# Substitutions in an antibody against a GIY-YIG nuclease family protein

The target is a GIY-YIG nuclease family protein, or possibly one domain of it. The binder, an antibody Fv, sits against a site made of β-strands and a short loop.

Target sequence: MAKQKKRDTYKYVFKDGRKIVHGGITDDLERREQEHKKKWPKGHIKQVGRQTTEEAAREWEKEEGYS

Starting antibody: VH: QVQLVQSGAEVKKPGASVKVSCKASGYTFTDYFTHWVRQAPGQGLEWVGWIFIEFGIAFYAQKFRGRVTMTRDTSISTAYMELSRLRSDDTAVYYCARSRNDERFWVLDYWGRGTLVTVSS VL: QAVLTQPPSVSGAPGQRVTISCTGSSSYIGDDSDVHWYQQLPGTAPKLLIYGKGNRASGVPDRFSGSKSGTSASLAITGLQAEDEADYYCQSDDDDSLSAVFGGGTQLTVL

This is the structural model for those sequences.
Amino acid sequence: MAKQKKRDTYKYVFKDGRKIVHGGITDDLERREQEHKKKWPKGHIKQVGRQTTEEAAREWEKEEGYS
Amino acid sequence: QVQLVQSGAEVKKPGASVKVSCKASGYTFTDYFTHWVRQAPGQGLEWVGWIFIEFGIAFYAQKFRGRVTMTRDTSISTAYMELSRLRSDDTAVYYCARSRNDERFWVLDYWGRGTLVTVSS
Amino acid sequence: QAVLTQPPSVSGAPGQRVTISCTGSSSYIGDDSDVHWYQQLPGTAPKLLIYGKGNRASGVPDRFSGSKSGTSASLAITGLQAEDEADYYCQSDDDDSLSAVFGGGTQLTVL
Repeated sequence: MAKQKKRDTYKYVFKDGRKIVHGGITDDLERREQEHKKKWPKGHIKQVGRQTTEEAAREWEKEEGYS
Repeated sequence: QVQLVQSGAEVKKPGASVKVSCKASGYTFTDYFTHWVRQAPGQGLEWVGWIFIEFGIAFYAQKFRGRVTMTRDTSISTAYMELSRLRSDDTAVYYCARSRNDERFWVLDYWGRGTLVTVSS
Repeated sequence: QAVLTQPPSVSGAPGQRVTISCTGSSSYIGDDSDVHWYQQLPGTAPKLLIYGKGNRASGVPDRFSGSKSGTSASLAITGLQAEDEADYYCQSDDDDSLSAVFGGGTQLTVL
């Protein structure tokens, strides 16, 4: 079973003013921002991390014992 | 009563890793952020990063990126900070502190008593 | 060099008034940022003293006050007492970069 991601993923928080109202992981920051703006129209997404598909594959190999 | 109880002192050699714990009580752990702040002997306070407890999303000060990992276990209301590839200038007391998820996000209102990490050959 | 600059030490006699300054660039101490203050008694963890627009944390006597003007913030202590002898830290943030910064600290000695 592959845990390898096919696209880079981004760790993010979503801010409404100074309040952080959500946090998550997505492969599409722009789309995720628009989804959250349905609830918080003046909110903005802030990226806090990124994991490349290469990094995800190396983590999967470690988890499965193939390092 | 809000309490943050930290794990005991650690002695490590250069190149090792350390994982410090911070057990929260007296508040709903998942509603808050936990920050980590360190203080080298005779020095001032240095902010290390924060973790958004509810979602497990963390952010680190630039100087620690690549060496620090902040995690939590919500089932036991405990936050963790792991620092790898230790060097002697990582010797410090490491504090956890909490903040609210609102306009007081940067207000560290309750602090643990600190965990001394000594790195020496 | 500390992003927020505090005097390394200040002193005062019992009953007197002292102030501790905290200065920085407009990105750290400006219109949109607040300055918070922490007291660290010898051998103890820091404790929140002043936050936001000059609010005192629970249990902090009203002889402690905070203010901000331009790129400078100030902690004032009136009626100085022996138990006020401690280190004091200012703290601000850059909310856009999701980061916080502390001043270098000020050692208050009560003569």

Residues are numbered sequentially along each chain, not by an antibody convention. All structures and outcomes here are computed, and none has been confirmed by experiment.

At the start, the heavy chain covers target V13, I20, H22, G23, G24 and V48, while the light chain meets the basic residues K15, R18 and K46. Each step modifies the best design so far, called the parent, and is compared with it.

## Step 1

It would seem that heavy-chain F33L/F105L leaves predicted affinity much higher. In CDR-H1, L33 keeps the phenylalanine's contact with target I20, while in CDR-H3, position 105 shifts from target I20 to R18. Heavy-chain W50 now reaches I20, I57 trades target G24 for V13 and V48, and F52 loses target H22.

Leucine is hydrophobic but smaller than phenylalanine, which may let neighbouring side chains settle against the strands. Neither substitution can be credited alone, and both are carried forward.

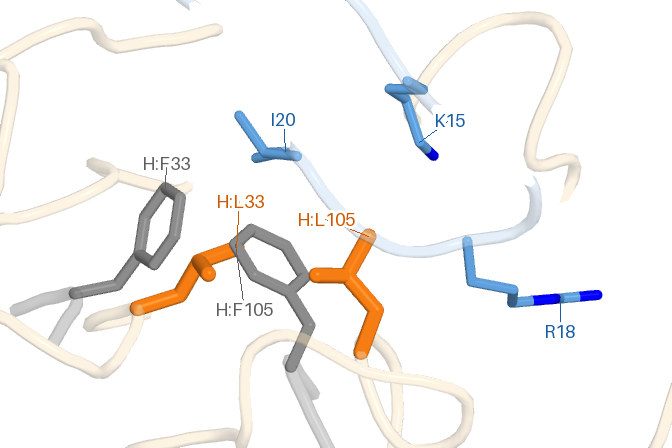
Heavy-chain F33L/F105L beside target K15, R18 and I20, with old side chains gray, new ones orange and target residues blue. Only one of the repeated predictions is pictured each time, with dashes for its possible hydrogen bonds; the text follows the consensus of the predictions, so the two can differ.

## Step 2

If heavy-chain A58Y/light-chain D95I is made, binding is expected to be far poorer. In the parent, A58 in CDR-H2 only grazes target V48, while D95 in CDR-L3 forms a salt bridge with target K15 and lies against R18.

The variant cannot be placed reliably on the target, so its contacts are unknown. Isoleucine cannot pair with a charge, and tyrosine may be too bulky. The parent stays.

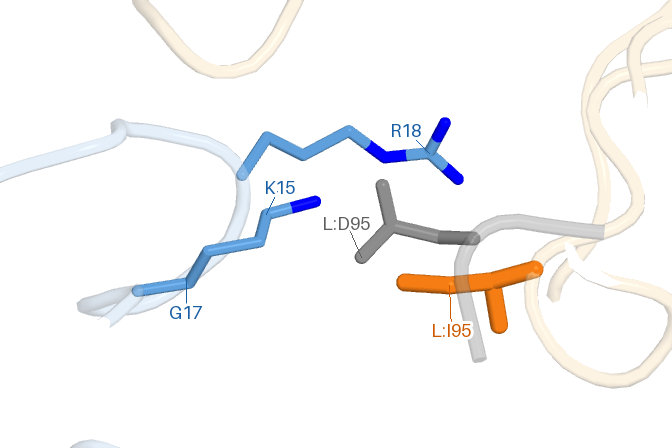
Light-chain D95I, overlaid on the parent's pose, near target K15, G17 and R18.

## Step 3

Predicted affinity after heavy-chain F52M/F55H is sharply reduced. Both positions lie in CDR-H2, where F52 touches target I20 and F55 covers target H22 and G23.

No dependable binding arrangement emerges. Flexible methionine and smaller, more polar histidine may fit these surfaces less well, but their effects cannot be separated. Neither is kept.

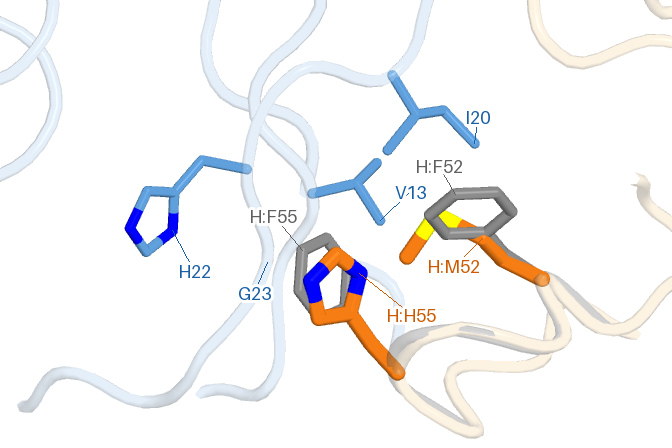
Heavy-chain F52M/F55H, overlaid on the parent's pose, near target V13, I20, H22 and G23.

## Step 4

Against the parent, heavy-chain F52D/I57W is predicted to bind far more weakly. These CDR-H2 positions normally meet hydrophobic target residues, F52 at I20 and I57 at V13 and V48.

The variant's placement is uncertain. Burying aspartate against a hydrocarbon is generally costly, and tryptophan may overfill the space beside the valines. The pair is dropped.

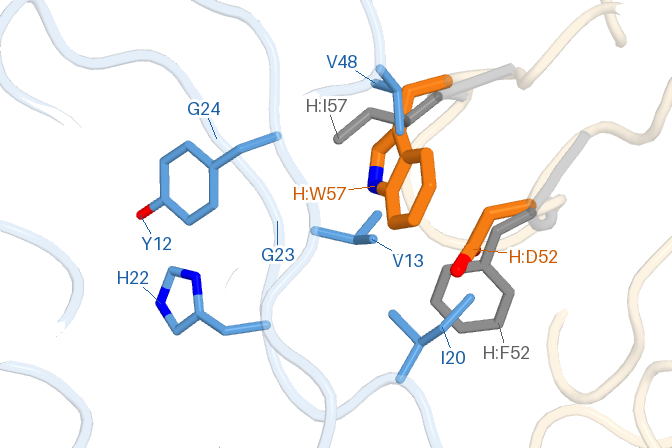
Heavy-chain F52D/I57W, overlaid on the parent's pose, among target residues including V13, I20 and V48.

## Step 5

Under heavy-chain L33F/E54K, interaction with the target is predicted to be strongly disfavoured. The parent's L33 rests against target I20, whereas E54 in CDR-H2 has no stable partner.

Restoring phenylalanine may undo the fit reached in step 1, but the charge reversal comes with it, and there is no trustworthy complex to inspect. The parent stands.

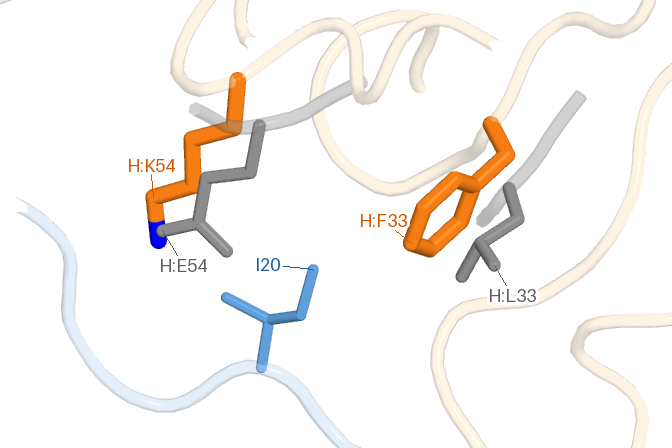
Heavy-chain L33F/E54K with target I20.

## Step 6

The heavy-chain D102I/light-chain L98D pair severely compromises predicted affinity. In the parent, D102 in CDR-H3 skims target R18 and K19, and L98 in CDR-L3 lies against target K46.

The new contacts cannot be established. Lysine has a long hydrocarbon stem, which may suit leucine better than aspartate, and removing D102 may weaken attraction to the basic residues nearby. Both substitutions are discarded.

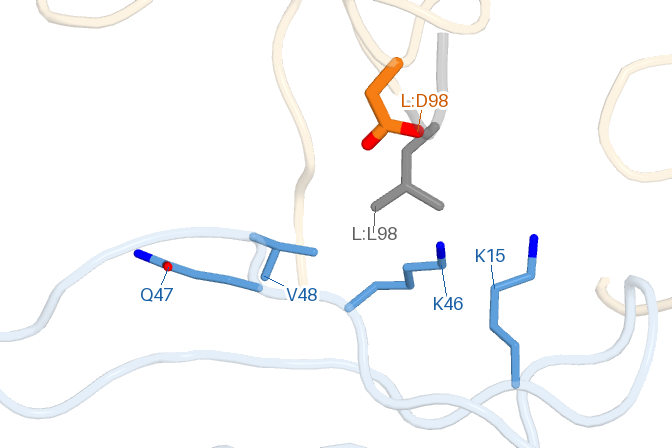
Light-chain L98D, overlaid on the parent's pose, near target K15, K46, Q47 and V48.

## Step 7

It would seem that heavy-chain I57T/light-chain L98I leaves computed affinity much lower. The parent's I57 spans target V13 and V48, and its L98 meets target K46.

Although the changes look modest, the variant has no well-defined docking position. Threonine brings a hydroxyl to a hydrophobic patch, and isoleucine branches closer to the backbone than leucine, so either could spoil the fit. The parent is retained.

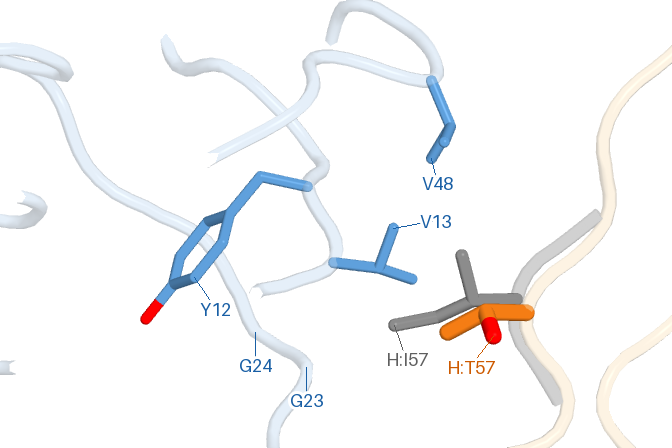
Heavy-chain I57T, overlaid on the parent's pose, among target residues including V13, G23 and V48.

## Step 8

If heavy-chain I57S/L105Q is made, modelled binding is far poorer. Polar side chains replace the binder's hydrophobic contacts with target V13 and V48 (from I57) and R18 (from L105).

The resulting geometry is unresolved. Serine is probably too short to span the valines, and glutamine may suit arginine's stem less well. Neither goes forward.

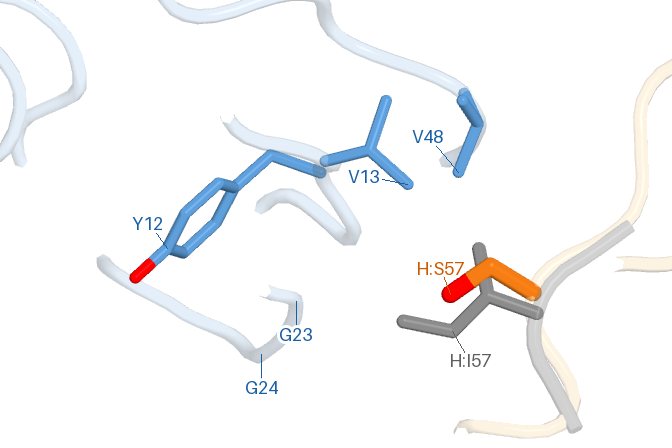
Heavy-chain I57S, overlaid on the parent's pose, among target residues including V13, G23 and V48.

## Step 9

Expected affinity after heavy-chain L33I/light-chain D93R is greatly reduced. In the parent, L33 touches target I20, and D93 in CDR-L3 forms a salt bridge with target R18.

The variant finds no convincing orientation. Repulsion between two arginines is a plausible cause, though altered branching at heavy-chain position 33 could contribute. The parent is unchanged.

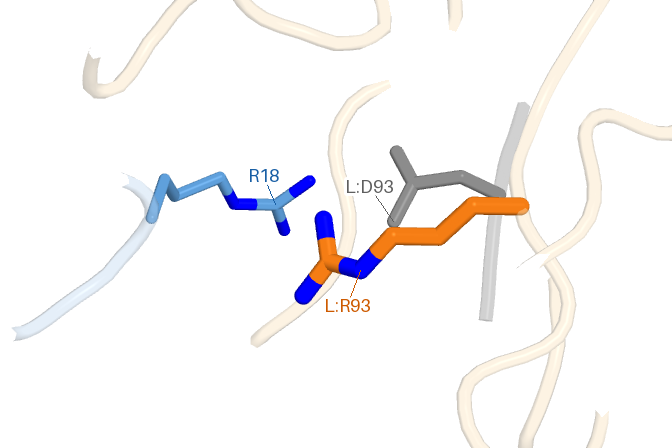
Light-chain D93R, overlaid on the parent's pose, beside target R18.

## Step 10

Against the parent, heavy-chain E54K/light-chain I29M is predicted to bind more strongly. Neither position, in CDR-H2 and CDR-L1 respectively, makes lasting contact before or after. Elsewhere, heavy-chain F55 gains target I20 and V21, and heavy-chain N101 gains target K19.

Direct contacts do not explain the gain, which may come from shifts in the loops. Since E54K is tolerated here, L33F becomes the likelier cause of the loss in step 5. E54K and I29M both join the parent.

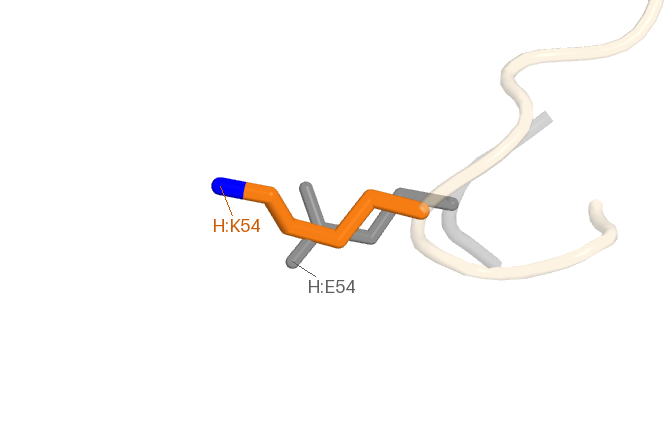
Heavy-chain E54K, with no target residue close enough to draw.

## Step 11

Under heavy-chain N101Q/light-chain D93E, interaction is expected to be heavily disfavoured. The parent's N101, in CDR-H3, touches target K19 and I20 and hydrogen-bonds to the I20 backbone, while its D93 pairs with target R18.

Each substitution keeps the functional group and adds a methylene. The variant cannot be positioned with confidence, but the result suggests that reach matters at one or both sites. The parent stays.

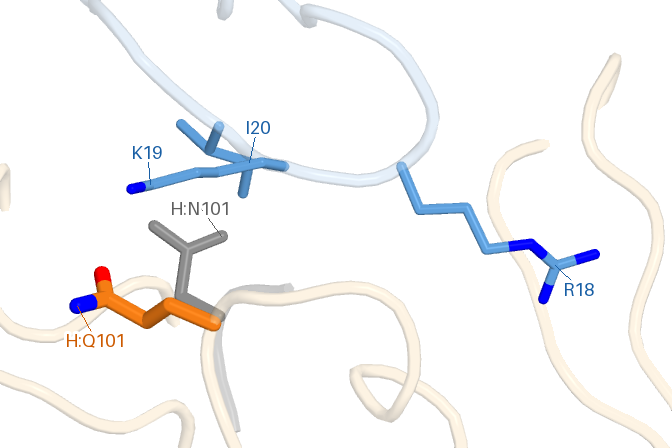
Heavy-chain N101Q, overlaid on the parent's pose, near target R18, K19 and I20.

## Step 12

The heavy-chain F52M/A58D pair leaves predicted affinity about where it was. M52 preserves the contact with target I20, and D58 forms a salt bridge with target K11, where alanine only brushed V48. Heavy-chain I57 exchanges target V48 for G24, and L105 loses target R18.

Gains and losses may cancel. Methionine's acceptance here points toward F55H as the problem in step 3, although the parent differs. The pair is not adopted.

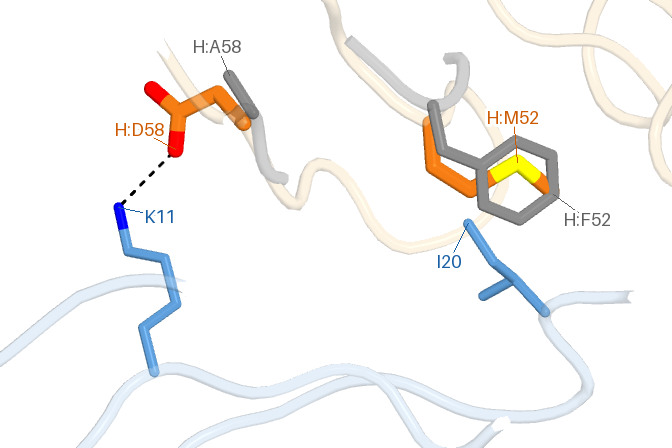
Heavy-chain F52M/A58D with target K11 and I20.

## Step 13

It would seem that heavy-chain F55Y/light-chain D95E leaves modelled affinity far lower. Y55 retains target H22 and G23 but loses I20 and V21. E95 keeps the salt bridge with target K15 but leaves R18, and light-chain D96 loses its backbone hydrogen bond to target K46.

The added hydroxyl and the longer acid may each displace a loop, so a surviving salt bridge is no guarantee of a good fit. Neither substitution is kept.

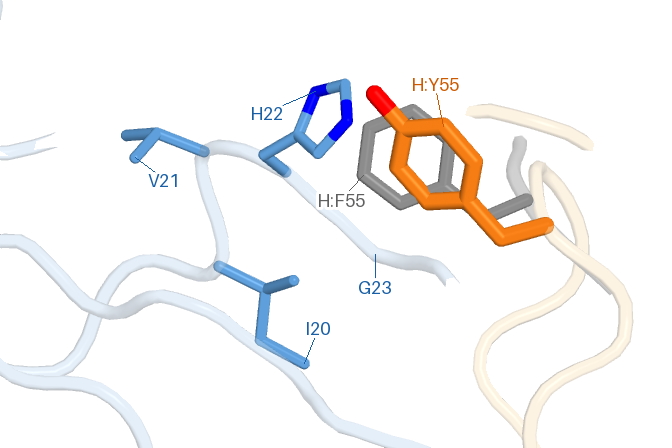
Heavy-chain F55Y with target I20, V21, H22 and G23.

## Step 14

If heavy-chain I57L/light-chain L98D is made, binding is predicted to be much poorer. L57 meets target V13, G23 and V48, as isoleucine does in the current parent. D98 still touches target K46 and adds a salt bridge to it, but loses K15. Heavy-chain F59 also gains K46, while light-chain D96 loses its K46 salt bridge and light-chain D32 its backbone hydrogen bond to target R18.

The new charge pair appears merely to replace an existing one, at a cost elsewhere. The parent stands.

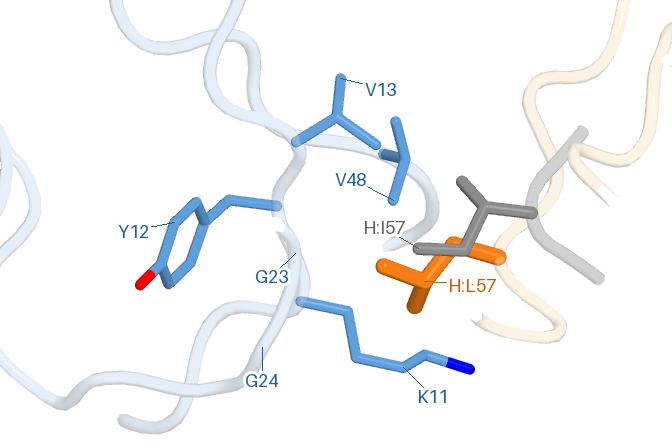
Heavy-chain I57L among target residues including V13, G23 and V48.

## Step 15

Computed affinity after heavy-chain D102Q/light-chain L98D is steeply reduced. The parent's D102 sits at the fringe of target R18 and K19, and its L98 now lies against target K15 and K46.

The variant yields no reliable contacts and is dropped. L98D has accompanied a large loss with three different partners, which implicates it without isolating it.

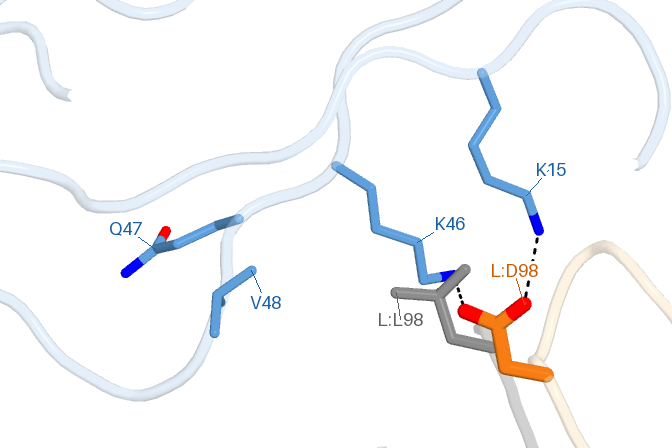
Light-chain L98D with target K15, K46, Q47 and V48.

## Step 16

Against the parent, heavy-chain F55R/light-chain D96G is roughly equivalent in predicted binding. R55 gives up target I20, V21 and H22, but stays against G23 and hydrogen-bonds to its backbone. In CDR-L3, G96 loses the salt bridge with target K46 yet keeps the backbone hydrogen bond, which needs no side chain. Heavy-chain I57 gains target G24, and N101 loses target K19.

Arginine's hydrogen bond may offset the losses, so position 55 apparently need not be aromatic. The parent is retained.

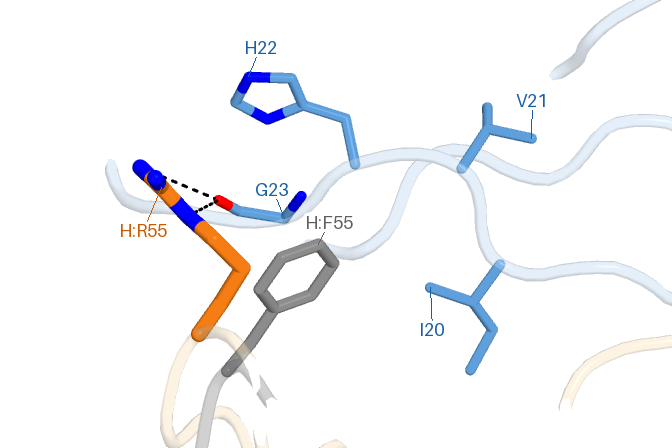
Heavy-chain F55R with target I20, V21, H22 and G23.

## Step 17

Under heavy-chain W106F/light-chain D32E, interaction is predicted to be disfavoured. In the parent, W106 in CDR-H3 leans on target R18, and D32 in CDR-L1 makes a backbone hydrogen bond to it. Both replacements hardly reach R18. Heavy-chain L105 also loses target R18 and I20, and I57 loses target V13.

The smaller ring, the longer acid or both probably loosen the enclosure around the arginine. Neither is carried forward.

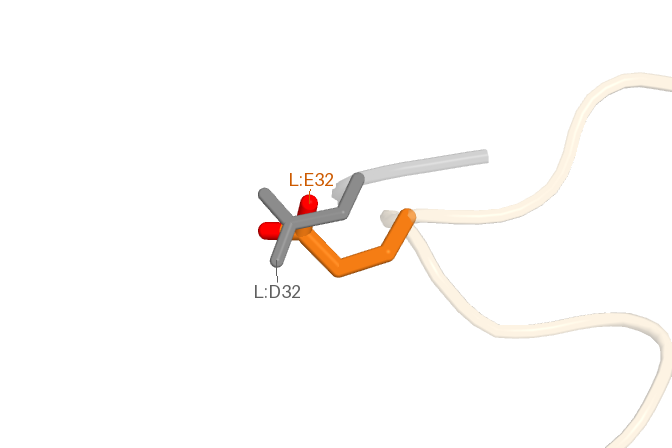
Light-chain D32E, with no target residue near enough to show.

## The resulting design

The best design comes from step 10 and carries heavy-chain F33L/E54K/F105L with light-chain I29M. It is predicted to bind far better than the starting antibody, with moderate confidence in the modelled interface.

Final antibody: VH: QVQLVQSGAEVKKPGASVKVSCKASGYTFTDYLTHWVRQAPGQGLEWVGWIFIKFGIAFYAQKFRGRVTMTRDTSISTAYMELSRLRSDDTAVYYCARSRNDERLWVLDYWGRGTLVTVSS VL: QAVLTQPPSVSGAPGQRVTISCTGSSSYMGDDSDVHWYQQLPGTAPKLLIYGKGNRASGVPDRFSGSKSGTSASLAITGLQAEDEADYYCQSDDDDSLSAVFGGGTQLTVL

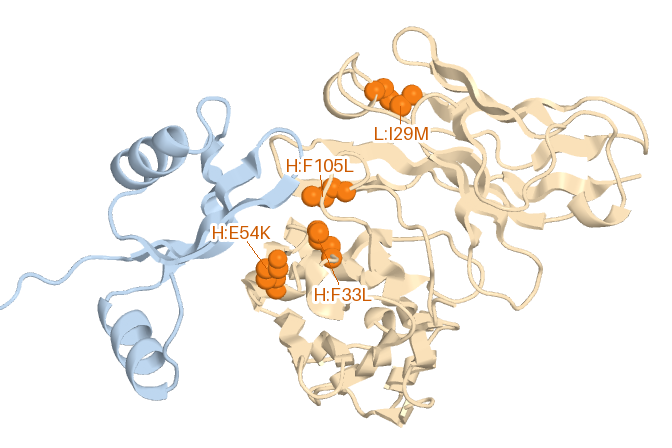
The whole final complex, with the target pale blue, the binder pale orange and side chains that differ from the start as orange spheres.

## What this target wants from a binder

The predictions favour hydrophobic cover over the strands. Heavy-chain L33, W50, F52, F55 and L105 gather around target I20, with N101 bonding to its backbone. Heavy-chain I57 spans target V13 and V48, joined at V48 by F59. Leucines at heavy-chain 33 and 105 are preferred, as a pair, to phenylalanines.

At the basic residues, they favour short acids alongside nonpolar support. Light-chain D93, D95 and D96 pair with target R18, K15 and K46 respectively, and light-chain L98 lies against both lysines. Heavy-chain L105 and W106 and light-chain D32 complete the setting for R18.

There appears to be room for heavy-chain F52M/A58D or heavy-chain F55R/light-chain D96G. Because every substitution comes with a partner, warnings about single positions remain inferences. With that caution, the predictions favour keeping isoleucine at heavy-chain 57 and leucine at light-chain 98, and avoiding removal or lengthening of light-chain D93 and D95, lengthening of heavy-chain N101, and changes that loosen the fit around target R18.